Biochemist: The target is a glycosyltransferase from an unclassified Microcoleus, possibly just one domain of it.

Its sequence is: MKEEQLQKVALTITHAGMNTTLESLSYGVPLVAIPVANDQPGIAARIAYTGVGEVVSLKELSVAKLRSTIETVLTQDSYKQRAIQMQGGSSSLMSLP

The starting nanobody is: QVQLVESGGGLVQAGDSLRLSCAASGLTSSILSMGWFRQAPGREREFVASIRWSDGKTYGTDSVKGRFAISRDNAKNTMYLQMNSLKPEDTAVYYCAARGLSGDYYVKEYWGQGTQVTVSS

Backbone model:
């Protein structure tokens, strides 16, 4: 994703890969994570714990669930505020218990 | 290419009504919501009202409730703001905004250029 395109983005929907997660946070963009495999469930859990986004499991995934989760992240200011706080400190996500 | 075009602004007297329109074109994904924001000189842009596109549920800031009504024409991808009982403090540039899925993994925000509403006493 080019930097100009991320500046117009309100929310990233991702499988919670580390690179995509850190890139979104570097622009203060909150996330909705849909973990599938590998390290994704761990990264998704940290996304939820730090308050920079929400998680939708594959088991719960539906159009309705995804839309409601997206609306929650977009309407509650805390997600954006937390993503902005993480913008200059990507190591803070990695250092949380 | 996404465009939001506002219309309906102008100069009116206190107590008058205006109806703003915002037409959305070029959205390749479904619109999730549309809304109105306003910015008065020397102030930060503030939320006025929004409408959820799937079911038409509306939201509005307390200072305009009872006076402003947001509505939509889903078939035309057009949103309206009916502004009644206008007051000088409603004077601002009114911006249309939309949030939509951008074919990839993103929700993007789109903004119009704004339309001036001036309410004289």
């Amino acid at each position: 994703m080019k930097e100009e395109q991320l500046q117009k983005v309100a929310l990233t929907i991702t499988h919670a890969g580390m690179n995509t997660t850190l890139e979104s946070l570097s622009y203060g963009v909150p996330l909705v994570a849909i973990p599938v495999a590998n390290d994704q469930p761990g990264i998704a859990a940290r996304i939820a714990y730090t308050g920079v986004g929400e998680v939708v499991s594959l088991k719960e995934l539906s159009v309705a669930k995804l839309r409601s989760t997206i609306e929650t992240v977009l309407t509650q200011d805390s997600y954006k505020q937390r993503a902005i706080q993480m913008q200059g400190g990507s190591s803070s996500l990695m250092s949380l218990p | 290419q996404v465009q939001l075009v506002e219309s309906g602004g102008g100069l009116v007297q206190a107590g008058d009504s205006l109806r703003l329109s915002c037409a959305a074109s070029g959205l390749t994904s479904s619109i999730l919501s549309m809304g109105w924001f306003r910015q008065a000189p020397g102030r930060e842009r503030e939320f006025v009202a929004s409408i959820r596109w799937s079911d038409g549920k509306t939201y509005g800031t307390d200072s305009v409730k009872g006076r402003f009504a947001i509505s939509r024409d889903n078939a035309k991808n057009t949103m309206y703001l009916q502004m009644n009982s206008l007051k000088p403090e409603d004077t601002a540039v009114y911006y249309c905004a939309a949030r939509g899925l951008s074919g990839d993994y993103y929700v993007k925000e789109y903004w119009g250029q704004g339309t001036q509403v001036t309410v004289s006493s």

Where is the site?

Structural biologist: The structures here are modeled, so every effect on binding is a prediction, not a measurement. Numbering runs sequentially along each chain, without an antibody scheme. The nanobody's CDR3 loop makes backbone hydrogen bonds along target Lys8 to Ile13, which is mostly strand. On a nearby helix, target Leu74 meets binder Arg99, and target Glu71 forms a salt bridge with binder Arg52.

Biochemist: Rank Y106T, in CDR3, against the starting design: which binds more strongly?

Structural biologist: The variant is predicted to be stronger and becomes the running best. Tyr106 rests against target Met1, Val9 and Thr12, whereas threonine keeps only Val9. The contacts don't explain the gain.

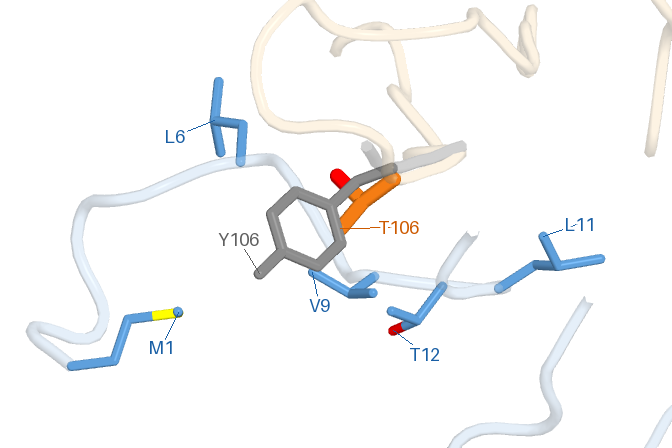
Y106T, with the old side chain gray, the new one orange, and target residues including Met1, Val9 and Thr12 blue. Here and below, any dashes link polar atoms that lie close in one sampled model; the text counts only contacts that most of the models share.

Biochemist: What does K108V, also in CDR3, do to binding?

Structural biologist: It enhances predicted binding and is kept. Lysine lies against target Lys8 and Val9, while valine only grazes Lys8 and Ala10. The pose shifts: binder Leu32 and Ser33 reach the helix, while Tyr105 and Val107 each give up a backbone hydrogen bond to the strand. Removing a positive charge beside target Lys8 may help.

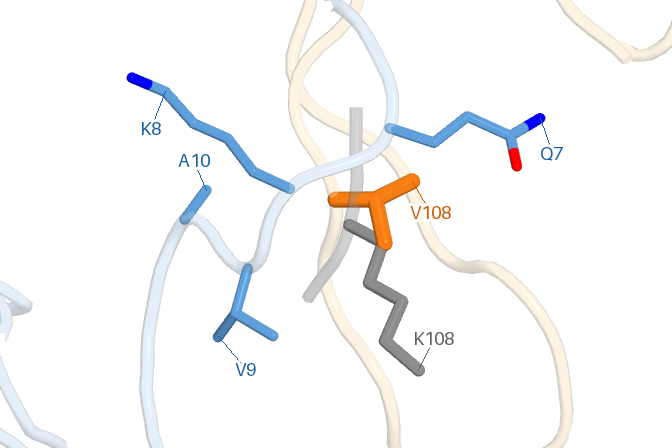
K108V beside target Gln7, Lys8, Val9 and Ala10.

Biochemist: True or false: T106Y/V107A would outperform the running best.

Structural biologist: True, by prediction, and both changes carry forward. Thr106 has no stable contact in the shifted pose, and tyrosine recovers target Met1, Val9 and Thr12. Ala107 trades valine's packing against target Leu11 for a backbone hydrogen bond to it, and binder Tyr105 bonds to target Ile13 again. CDR3 may fit the strand better, but neither change can be credited alone.

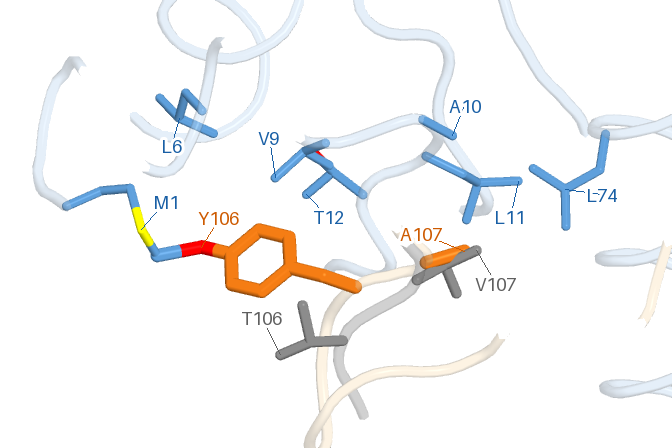
T106Y/V107A with target Met1, Val9, Leu11, Thr12 and Leu74.

Biochemist: Is R52N, in CDR2, worse at binding than the running best?

Structural biologist: No, it is predicted to be about equivalent, so Arg52 stays. Arginine now touches target Glu71 and Thr75 and hydrogen-bonds to Thr72. The shorter asparagine keeps only Glu71, suggesting that the other contacts add little.

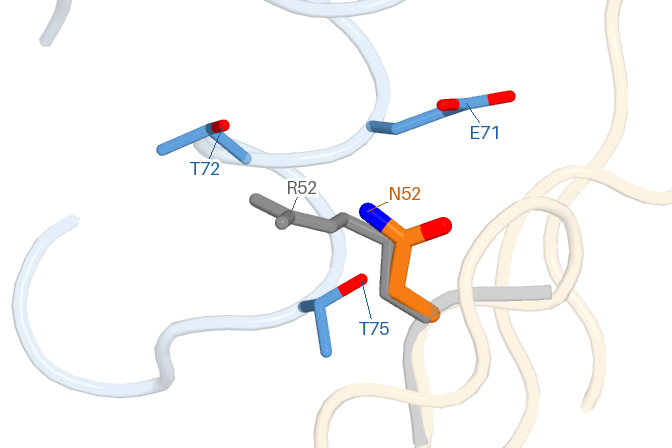
R52N near target Glu71, Thr72 and Thr75.

Biochemist: Which binds more strongly, R99N/Y105P or the running best?

Structural biologist: The running best, by a wide predicted margin. In its CDR3, Arg99 leans on target Leu74 and the Tyr105 backbone bonds to target Ile13. Proline lacks an amide hydrogen and could disrupt strand pairing, but the variant cannot be placed reliably, and either change could be responsible.

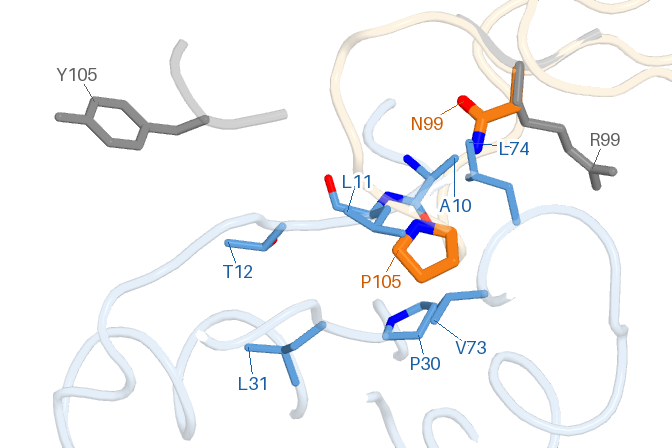
R99N/Y105P laid onto the earlier pose, with target Ala10, Leu11, Thr12 and Leu74.

Biochemist: Explain what S50G/I51P, in CDR2, does to binding.

Structural biologist: It severely impairs predicted binding, leaving no trustworthy pose. In the running best, Ser50 hydrogen-bonds to the backbone of target Thr75, which Ile51 just brushes. A flexible glycine beside a constrained proline may distort the start of CDR2.

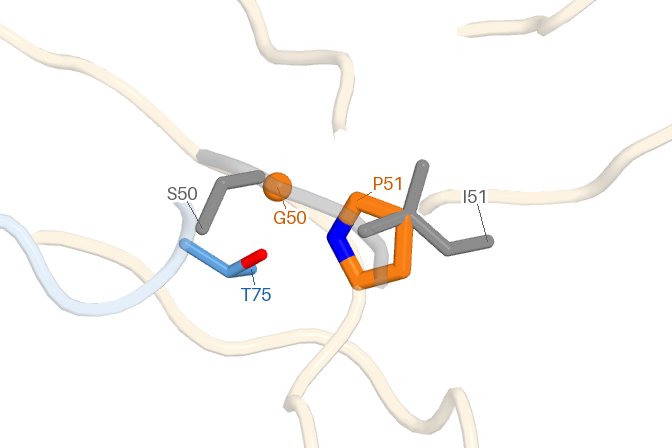
S50G/I51P laid onto the earlier pose, with target Thr75.

Biochemist: True or false: R99Y/Y106W would beat the running best.

Structural biologist: False, it is expected to underperform badly. Arg99 normally meets target Leu74, and Tyr106 covers target Met1, Val9 and Thr12. The bulky new rings may not fit, though the variant's placement is too uncertain to tell.

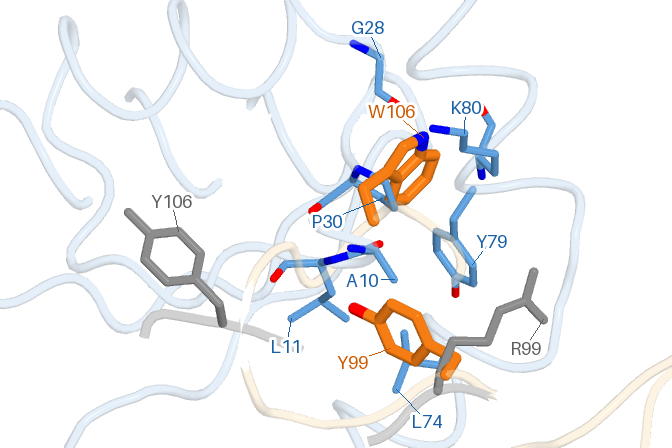
R99Y/Y106W laid onto the earlier pose, with target Ala10, Leu11, Pro30 and Leu74.

Biochemist: Is D104Y, in CDR3, worse than the running best?

Structural biologist: Yes, its predicted binding is far worse. Either residue only skims target Ile13, and binder Ser33 even gains a hydrogen bond to the backbone of target Leu74. The contacts don't account for the loss; perhaps aspartate supports the loop's shape.

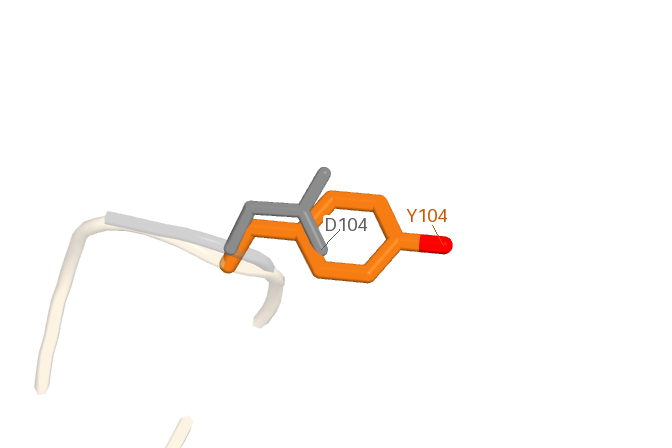
D104Y, with no target residue close enough to draw.

Biochemist: How does R99S rank against the running best?

Structural biologist: The running best is predicted to bind much more strongly. Serine still touches target Leu74, as arginine does, so no lost partner explains it. This change is isolated, which suggests that arginine's length or charge matters.

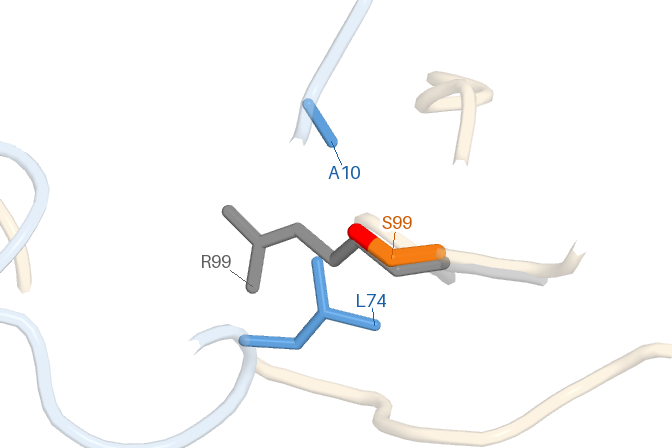
R99S with target Ala10 and Leu74.

Biochemist: What does Y59W do to binding?

Structural biologist: It sharply weakens modeled binding. In CDR2, tryptophan still lies against target Thr75 and Gln76 but loses tyrosine's hydrogen bond to Gln76. Elsewhere, binder Leu32 loses target Arg67, while binder Ser33 gains a bond to the backbone of target Leu74. The tyrosine hydroxyl may be worth more here than a larger ring.

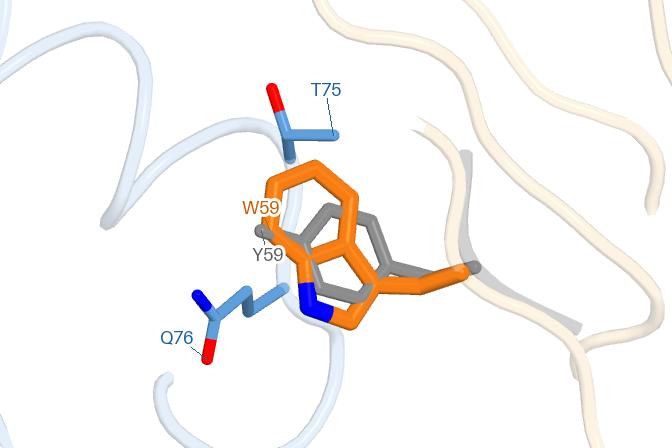
Y59W beside target Thr75 and Gln76.

Biochemist: True or false: Y106P would outperform the running best.

Structural biologist: False, it is predicted to fall far short. Proline keeps target Thr12 and reaches Ile13 but leaves Met1 and Val9. The backbone bonds from binder Tyr105 to target Ile13 and from binder Ala107 to target Leu11 disappear, so proline probably disturbs the pairing on both sides.

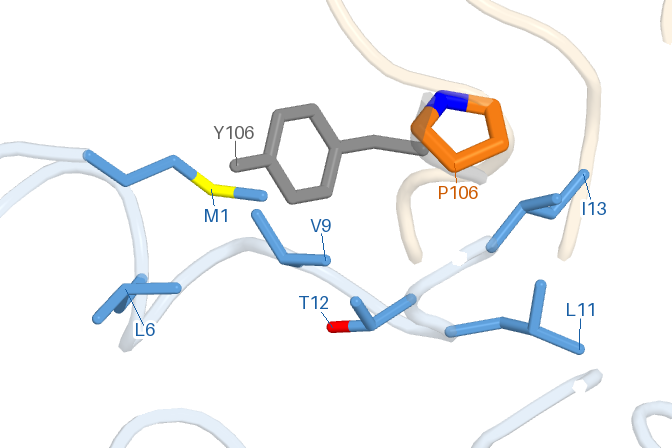
Y106P with target Met1, Val9, Thr12 and Ile13.

Biochemist: Is L101M, in CDR3, worse than the running best?

Structural biologist: No, it is predicted to be better and becomes the running best. Leucine contacts target Ile70, while methionine reaches both Ile70 and Ile13, although binder Glu109 loses its packing against target Ala10. The longer, flexible hydrophobic chain seems suited to bridging helix and strand.

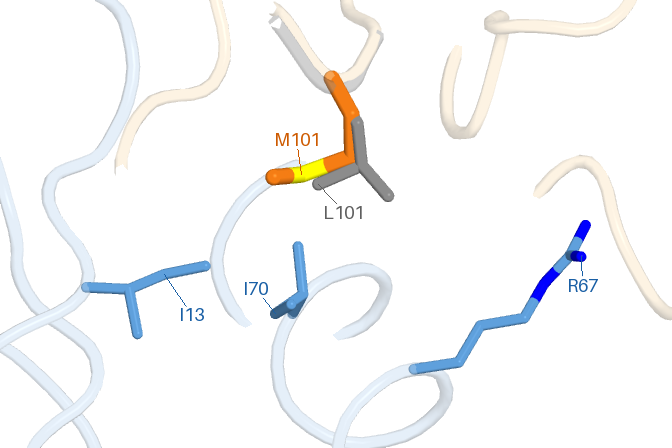
L101M with target Ile13, Arg67 and Ile70.

Biochemist: Rank D104Y against this new running best.

Structural biologist: The running best is again far stronger in prediction. Tyrosine, like aspartate, hardly meets target Ile13. This time binder Met101 loses target Ile13 and binder Ser33 loses a hydrogen bond to target Thr75, so the harm may be indirect.

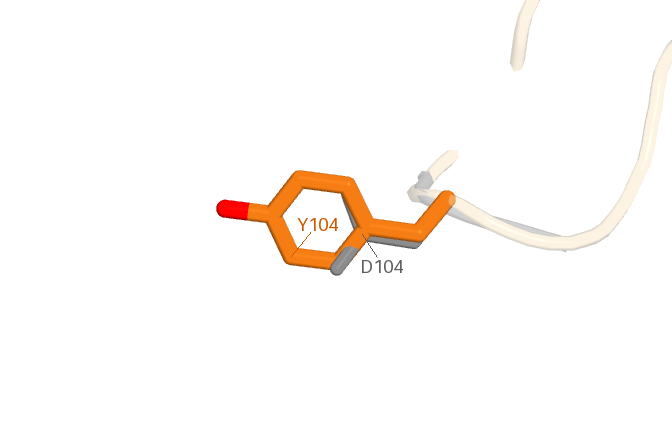
D104Y in the Met101 design, with no target residue near enough to show.

Biochemist: Explain what R99G/Y106L does to binding.

Structural biologist: It greatly impairs predicted binding, and no dependable pose emerges. In the running best, Arg99 contacts target Ala10 and Leu74 and hydrogen-bonds to the Leu74 backbone, while Tyr106 sits against target Val9 and Thr12. Losing arginine could suffice, judging by R99S, but leucine's share is unknown.

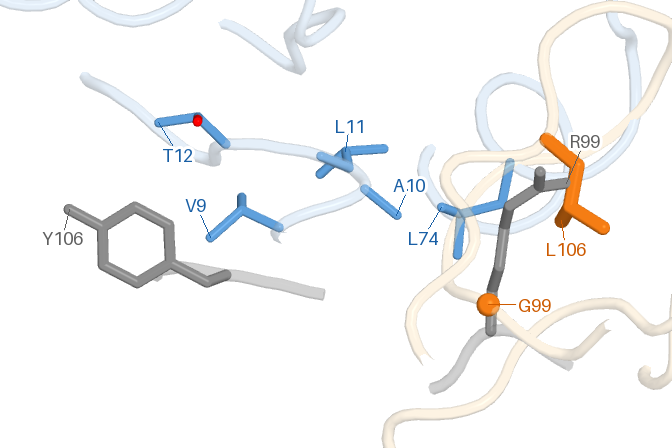
R99G/Y106L laid onto the earlier pose, with target Val9, Ala10, Thr12 and Leu74.

Biochemist: True or false: M101S/E109L would outperform the running best.

Structural biologist: False, it is expected to bind far less well, and its position is uncertain. Serine is probably too small and polar to bridge target Ile13 and Ile70 as Met101 does. Glu109 touches target Lys8 and bonds to its backbone, and leucine removes a negative charge beside that lysine. The effects can't be separated.

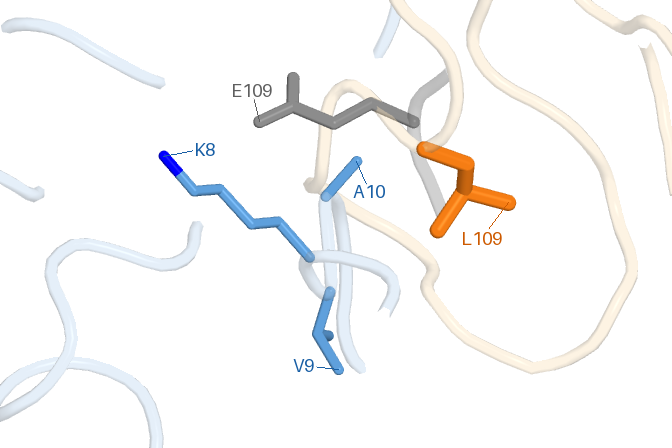
E109L from the double variant, laid onto the earlier pose, with target Lys8, Val9 and Ala10.

Biochemist: Is G100E, in CDR3, worse than the running best?

Structural biologist: Yes, far worse by prediction. Neither residue makes a lasting target contact, yet the nanobody sits differently. Glycine may allow a turn or tight fit that glutamate cannot.

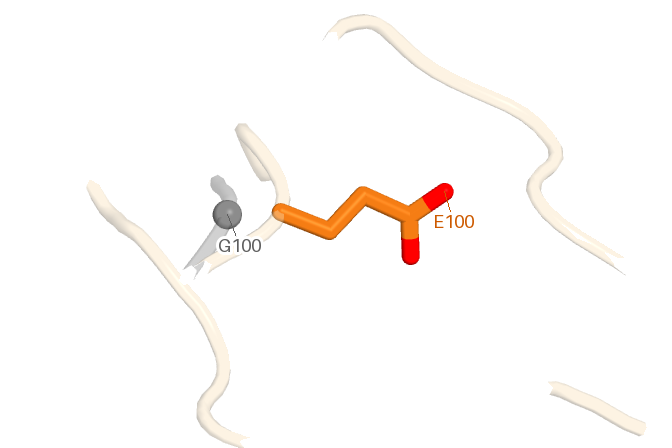
G100E, with the old binder laid onto the new pose and no target residue close enough to draw.

Biochemist: Which design is best overall?

Structural biologist: The one carrying L101M/V107A/K108V, which has a confidently modeled interface and is predicted to bind far better than the start.

Its sequence is: QVQLVESGGGLVQAGDSLRLSCAASGLTSSILSMGWFRQAPGREREFVASIRWSDGKTYGTDSVKGRFAISRDNAKNTMYLQMNSLKPEDTAVYYCAARGMSGDYYAVEYWGQGTQVTVSS

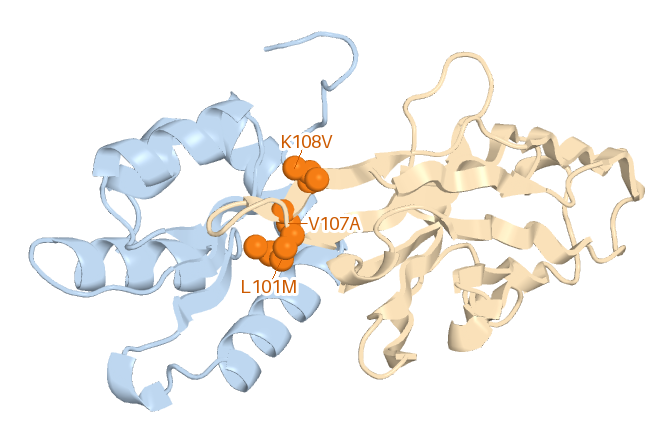
The final complex, with the target pale blue, the binder pale orange and the side chains that differ from the start as orange spheres.

Biochemist: What does this target want from a binder?

Structural biologist: The predictions favor a CDR3 whose backbone, at positions 105, 107 and 109, pairs with target Lys8 to Ile13. Along it they favor valine over lysine at 108, and Tyr106 together with a small Ala107. They also favor a long hydrophobic Met101 between target Ile13 and Ile70, and Arg99 against target Leu74. Binder Leu32, Ser33 and Ser50 line the helix, and Tyr59 offers a ring and a hydrogen bond to target Gln76, while position 52 tolerates asparagine.

They disfavor serine at 99, tryptophan at 59 and proline at 106, as well as the double changes that put proline at 51 or 105. They also favor keeping binder Gly100 and Asp104, since a residue with little target contact is not necessarily free to change.